Scientist: The target is a type II toxin-antitoxin system RelE/ParE family toxin from Actinomycetota: MLPEKIAHAVYEFITGPLLENPQRVGKPLGPPLAPAYSARRGDYRVLYFIDDATHTVKVTAIRHRADASRS

The starting nanobody, numbered sequentially along its chain, is: QVQLVESGGGLVQAGGSLRLSCAASGSLLGILRMGWYRQAPGKQRELVAVIASDGGTKYADSVEGRSTISSDNAKNTVYLQLSSLKPEDTAVYYCNALQILLSNPNVYSIYWGQGTQVTVSS

Colleague: All structures and outcomes here are computed predictions, untested by experiment.

Scientist: Does R33->K/N96->H/V107->A in the binder sacrifice binding strength?

Colleague: Yes, predicted strength falls sharply from the starting design, our reference. There, binder R33, N96 and V107 rest against target T15, L19 and T60, respectively. The variant cannot be placed reliably, and no single mutation can be blamed.

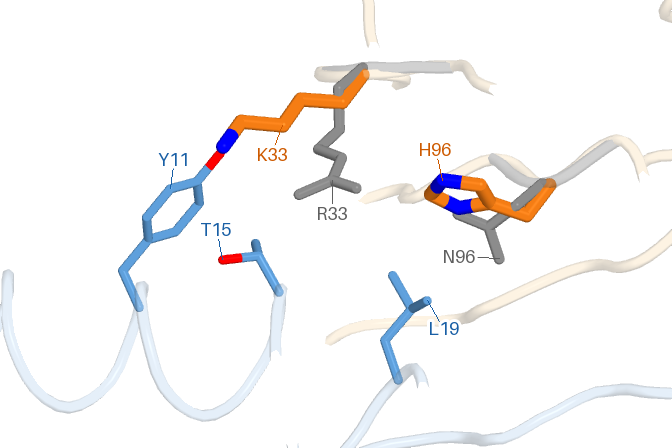
R33->K/N96->H on the reference pose near target Y11, T15 and L19, with old side chains gray, new ones orange and target residues blue. Each close-up shows one of several predicted models, with close polar atoms joined by dashes; the text counts only contacts that most of the models share.

Scientist: If A52->E/L101->Q/S109->T were the only difference, would binding remain the same?

Colleague: No, it is predicted to increase, and this becomes the reference. Unlike alanine, E52 in CDR2 hydrogen-bonds to target Y11, a plausible but unisolated contributor. Binder position 101 still has no steady contact, and 109 only brushes the target's strand. Elsewhere, binder V107 gains contact with target K58, while Q114 loses its hydrogen bond to target H55.

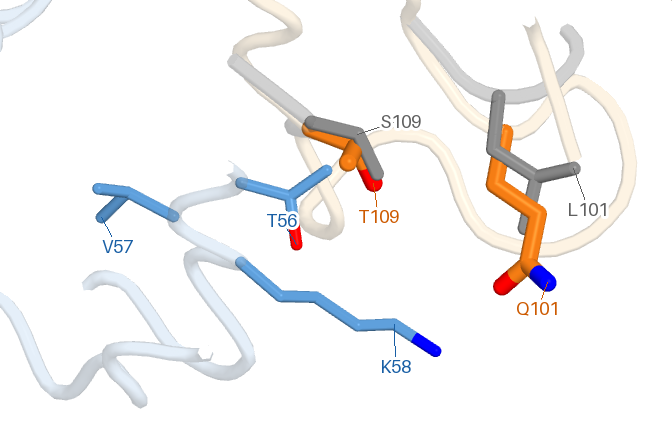
S109->T/L101->Q with target T56, V57 and K58.

Scientist: If the binder carried Y108->P/I110->T, would binding get stronger?

Colleague: No, it is expected to weaken greatly, with no dependable pose. In the reference, these CDR3 side chains cover target I14, L18, L19, V57, V59 and I62, while their backbones hydrogen-bond to V59 and V57. Proline lacks a backbone NH and threonine is more polar, so both kinds of interaction may suffer.

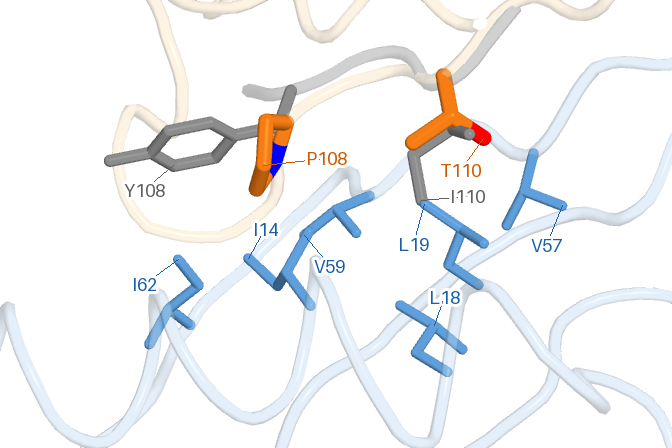
Y108->P/I110->T on the reference pose, with target I14, L18, L19, V57, V59 and I62.

Scientist: Tighter or looser binding after N106->F/Y108->R?

Colleague: Much looser, by prediction, and the pose is uncertain. Binder N106 only skims the target, whereas Y108 lies against hydrophobic side chains. A charge there is probably unwelcome, though F106 may also contribute.

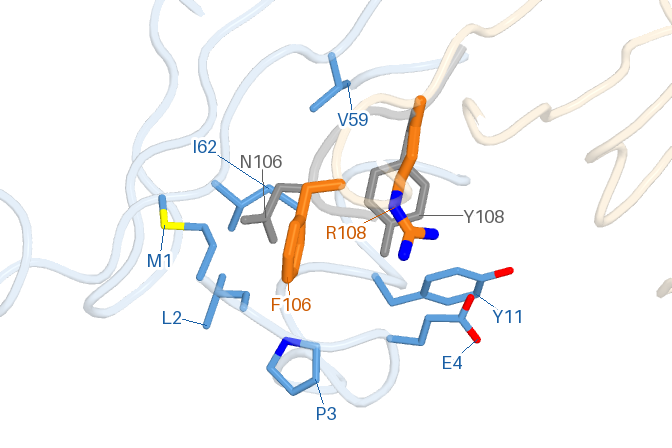
N106->F/Y108->R with target residues including M1, Y11, V59 and I62.

Scientist: Does L28->G/L32->V cost binding strength?

Colleague: No, predicted strength improves, and both mutations carry forward. Neither CDR1 leucine has a steady target contact. Afterwards, V32 just grazes target Y11 and G28 remains uninvolved, so the contacts hardly explain the gain.

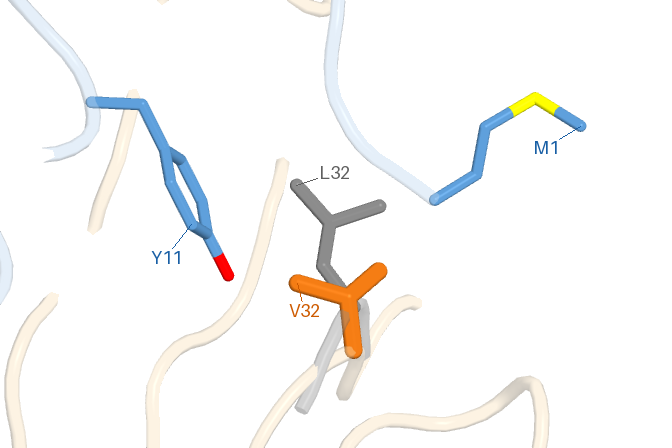
L32->V with target M1 and Y11.

Scientist: With only N96->M/N106->L changed, would binding stay the same?

Colleague: No, predicted binding drops steeply. Binder M96 meets target L19 as asparagine does, and position 106 stays marginal. However, binder E52 loses its hydrogen bond to target Y11, and I110 loses contact with target L18, suggesting a shifted fit.

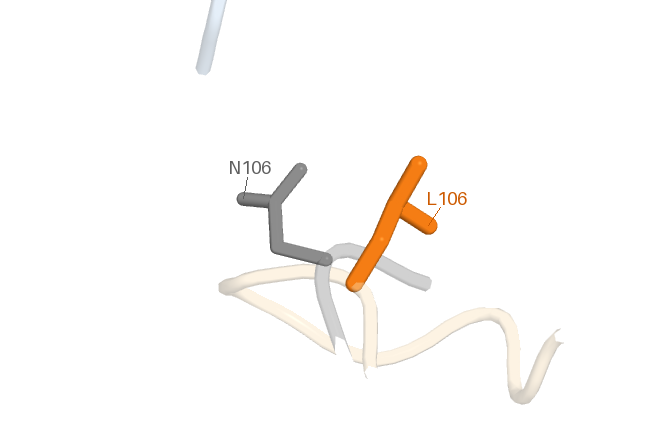
N106->L, with no target residue close enough to draw.

Scientist: Would carrying V107->I/Y111->S strengthen binding?

Colleague: No, predicted binding stays about the same, so the reference stands. Either residue at binder 107 lightly touches target K58, V59 and T60. Binder Y111 leans on target T56, while serine only brushes H55 and T56, so the ring appears dispensable in this pairing.

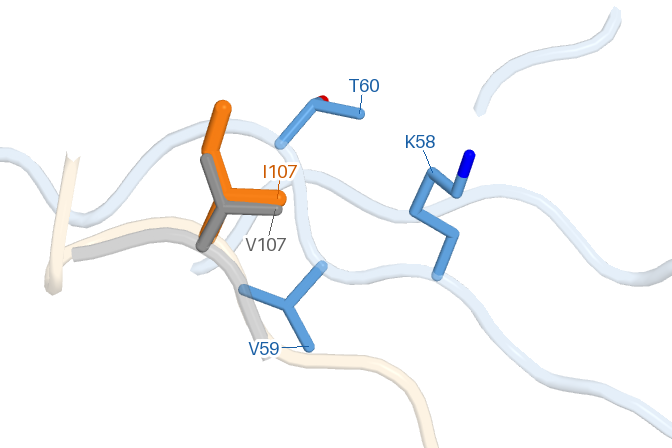
V107->I with target K58, V59 and T60.

Scientist: Tighter or looser with N96->Y/Y108->D/Y111->L?

Colleague: Far looser in the prediction, with no trustworthy placement. Aspartate would bring a charge to target I14, V59 and I62, and tyrosine might crowd target L19. Losing the ring beside target T56 seems less suspect, given the previous variant.

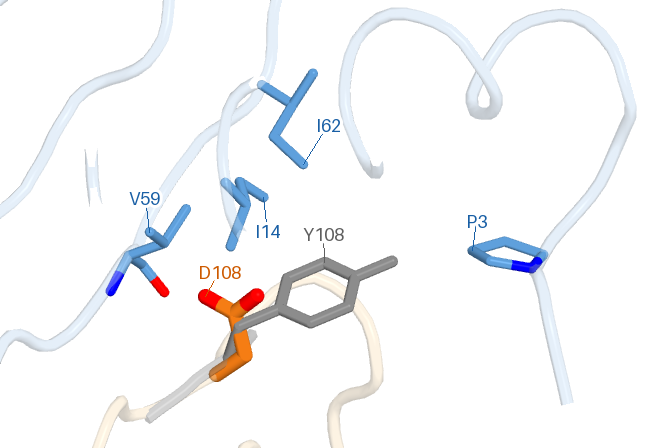
Y108->D on the reference pose, with target P3, I14, V59 and I62.

Scientist: Does E52->V/L98->H/Y108->F sacrifice strength?

Colleague: Yes, a large loss is predicted, and no clear pose emerges. Binder E52 and L98 both engage target Y11 in the reference. Valine cannot supply glutamate's hydrogen bond, and histidine is more polar than leucine. Phenylalanine removes only the hydroxyl of binder Y108, but its effect cannot be separated out.

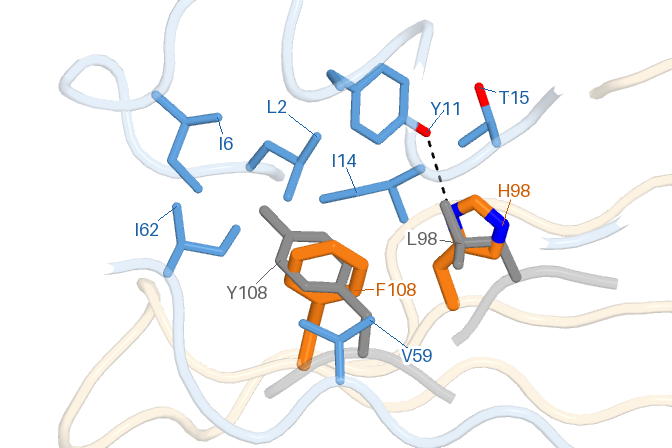
Y108->F/L98->H with target residues including Y11, I14, V59 and I62.

Scientist: If R33->L/N96->L were the only difference, would binding hold steady?

Colleague: No, computed binding decreases greatly. Binder L33 keeps target T15 and adds Y11, and L96 keeps target L19. Framework W112 trades target L19 for T56 and V57, while the backbone of binder G113 gains a hydrogen bond to target H55. That rearrangement may be costly, but the contacts give no clear explanation.

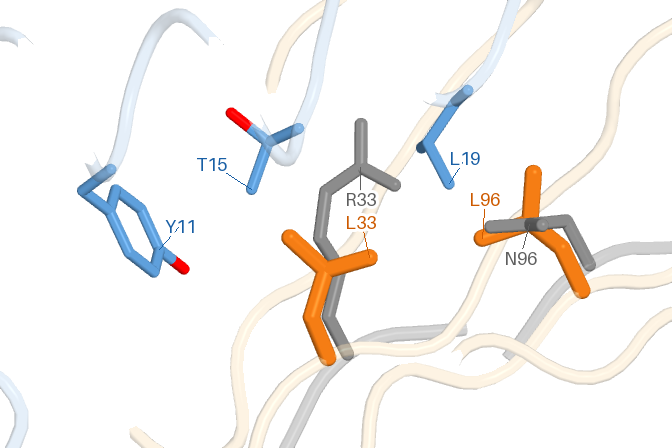
R33->L/N96->L with target Y11, T15 and L19.

Scientist: If the binder carried G56->S/N106->P, would it bind more strongly?

Colleague: Yes, it is predicted to, and this becomes the reference. Binder position 56 has no steady contact either way, and 106 goes from grazing target V59 and I62 to grazing only V59. Both mutations restrict backbone freedom and might steady their loops, though the contacts cannot confirm that.

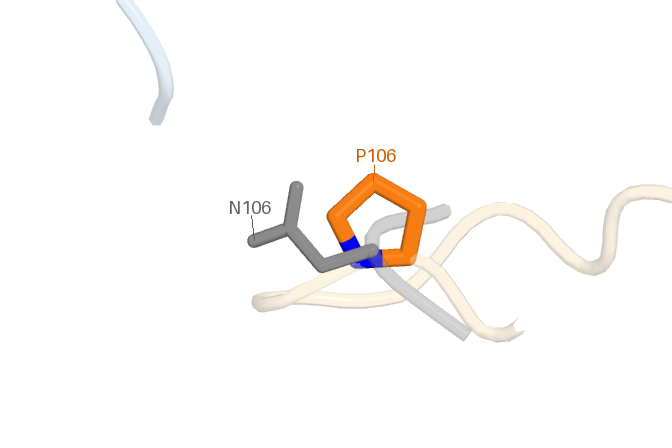
N106->P, with no target residue near enough to show.

Scientist: Tighter or looser after R33->S/T109->S?

Colleague: Much looser, as modelled, without a reliable pose. Serine probably cannot reach target T15 as arginine does. The other mutation undoes part of an earlier gain, so it may matter despite that position's light contact with target T56, V57 and K58.

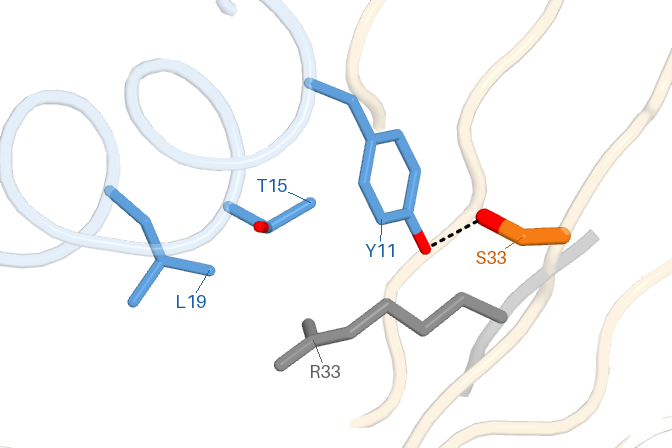
R33->S with target Y11, T15 and L19.

Scientist: Does L98->W/I100->V/P105->F give up binding strength?

Colleague: Yes, predicted strength drops heavily, and the placement is unclear. In the reference, binder L98 sits against target Y11, I100 grazes it, and P105 skims target T60. The larger aromatic side chains may not fit.

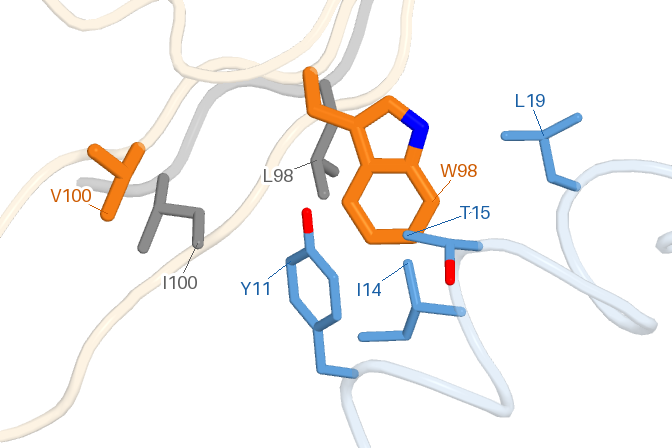
L98->W/I100->V on the reference pose, with target Y11, I14, T15 and L19.

Scientist: Would binding be unchanged with just R33->G/V107->A/T109->I?

Colleague: No, it is expected to fall sharply, with no convincing pose. Glycine removes the side chain meeting target T15, alanine shortens the one against target K58, and isoleucine adds bulk beside that strand. Any of these could contribute.

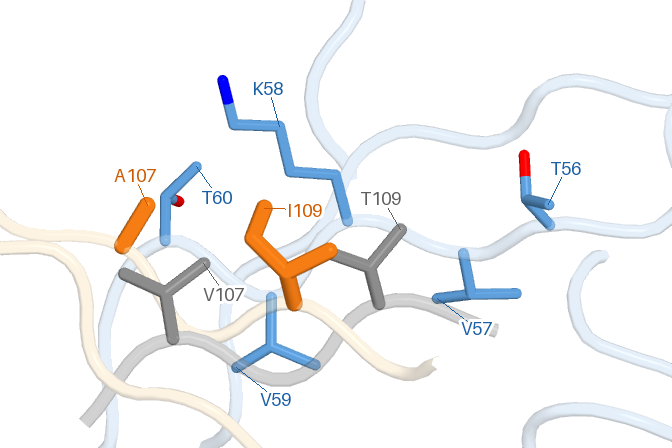
V107->A/T109->I with target T56 through T60.

Scientist: Would E52->D/I110->A make binding stronger?

Colleague: No, predicted binding weakens greatly. The shorter aspartate loses the hydrogen bond to target Y11. Binder A110 keeps its backbone bond to target V57 and contact with L19, but no longer packs against I14, L18 or V57. Binder N96 also loses target L19. Side-chain reach seems to matter even when backbone pairing survives.

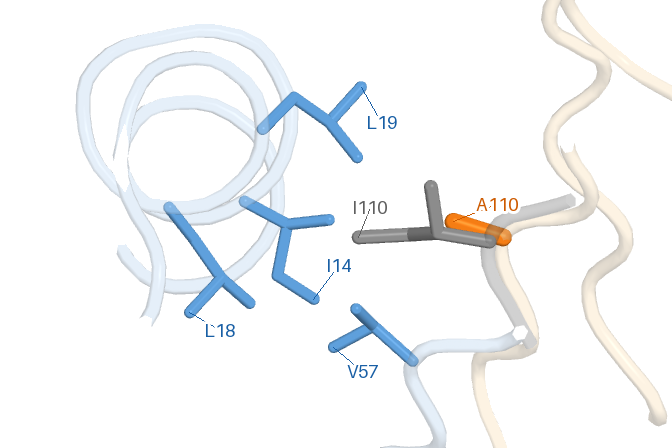
I110->A with target I14, L18, L19 and V57.

Scientist: Tighter or looser following R33->Q/P106->N?

Colleague: Far looser by prediction, with the pose unresolved. Glutamine lacks arginine's length and charge beside target T15, while restoring asparagine near target V59 may relax CDR3. Either could be responsible.

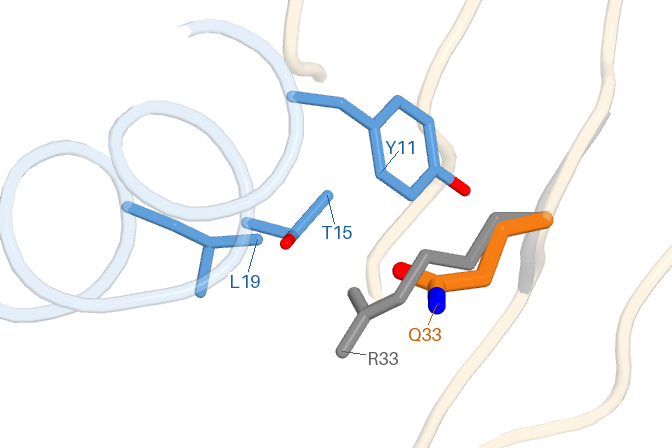
R33->Q on the reference pose, with target Y11, T15 and L19.

Scientist: Does I110->N/Y111->G sacrifice binding strength?

Colleague: Yes, the predicted loss is large, and no credible pose remains. Asparagine would put a polar amide among target I14, L18, L19 and V57, probably a poor substitute for isoleucine. Glycine removes the ring against target T56 and may loosen the paired backbone.

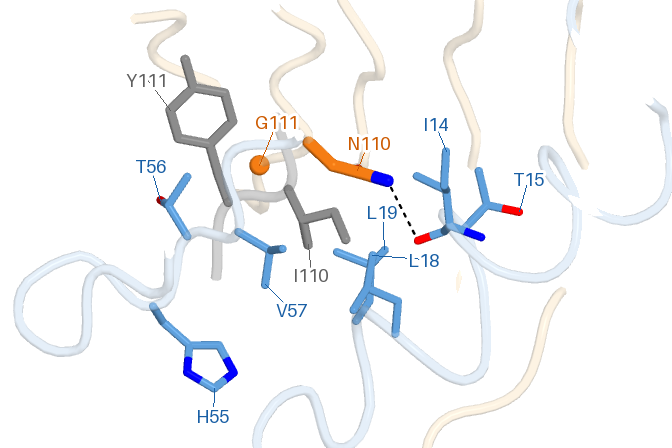
I110->N/Y111->G with target residues including I14, L18, L19, T56 and V57.

Scientist: Which design is best overall?

Colleague: The one carrying L28->G/L32->V/A52->E/G56->S/L101->Q/N106->P/S109->T. It is predicted to bind far better than the start, with moderate confidence in its interface.

Its sequence is: QVQLVESGGGLVQAGGSLRLSCAASGSGLGIVRMGWYRQAPGKQRELVAVIESDGSTKYADSVEGRSTISSDNAKNTVYLQLSSLKPEDTAVYYCNALQIQLSNPPVYTIYWGQGTQVTVSS

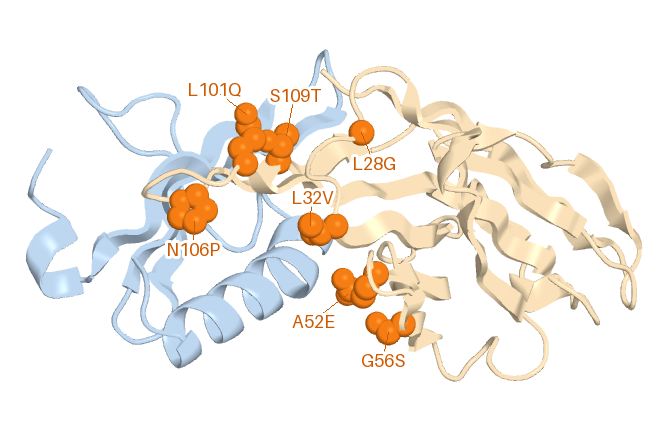
The final complex, with the target pale blue, the binder pale orange and side chains differing from the start as orange spheres.

Scientist: What does this target want from a binder?

Colleague: The predictions favor backbone pairing along its strand, from binder Y108, I110 and W112 to target V59, V57 and H55. They also favor large hydrophobic side chains there: Y108 against target I14, V59 and I62, I110 against I14, L18, L19 and V57, and W112 against L19.

Along the target's helix, they favor a hydrogen-bonding side chain with glutamate's reach at binder 52 and leucine at 98, both meeting target Y11. The best design also retains R33 against target T15, and Y37 and the small, polar N96 against target L19. Binder 107 and 111 look more tolerant, and peripheral mutations can help without adding firm contacts.

They argue against charge or proline at binder 108, small or polar residues at 110, extra bulk at 96, and replacing R33 or L98. Because the mutations all come in groups, each single-position preference remains an inference.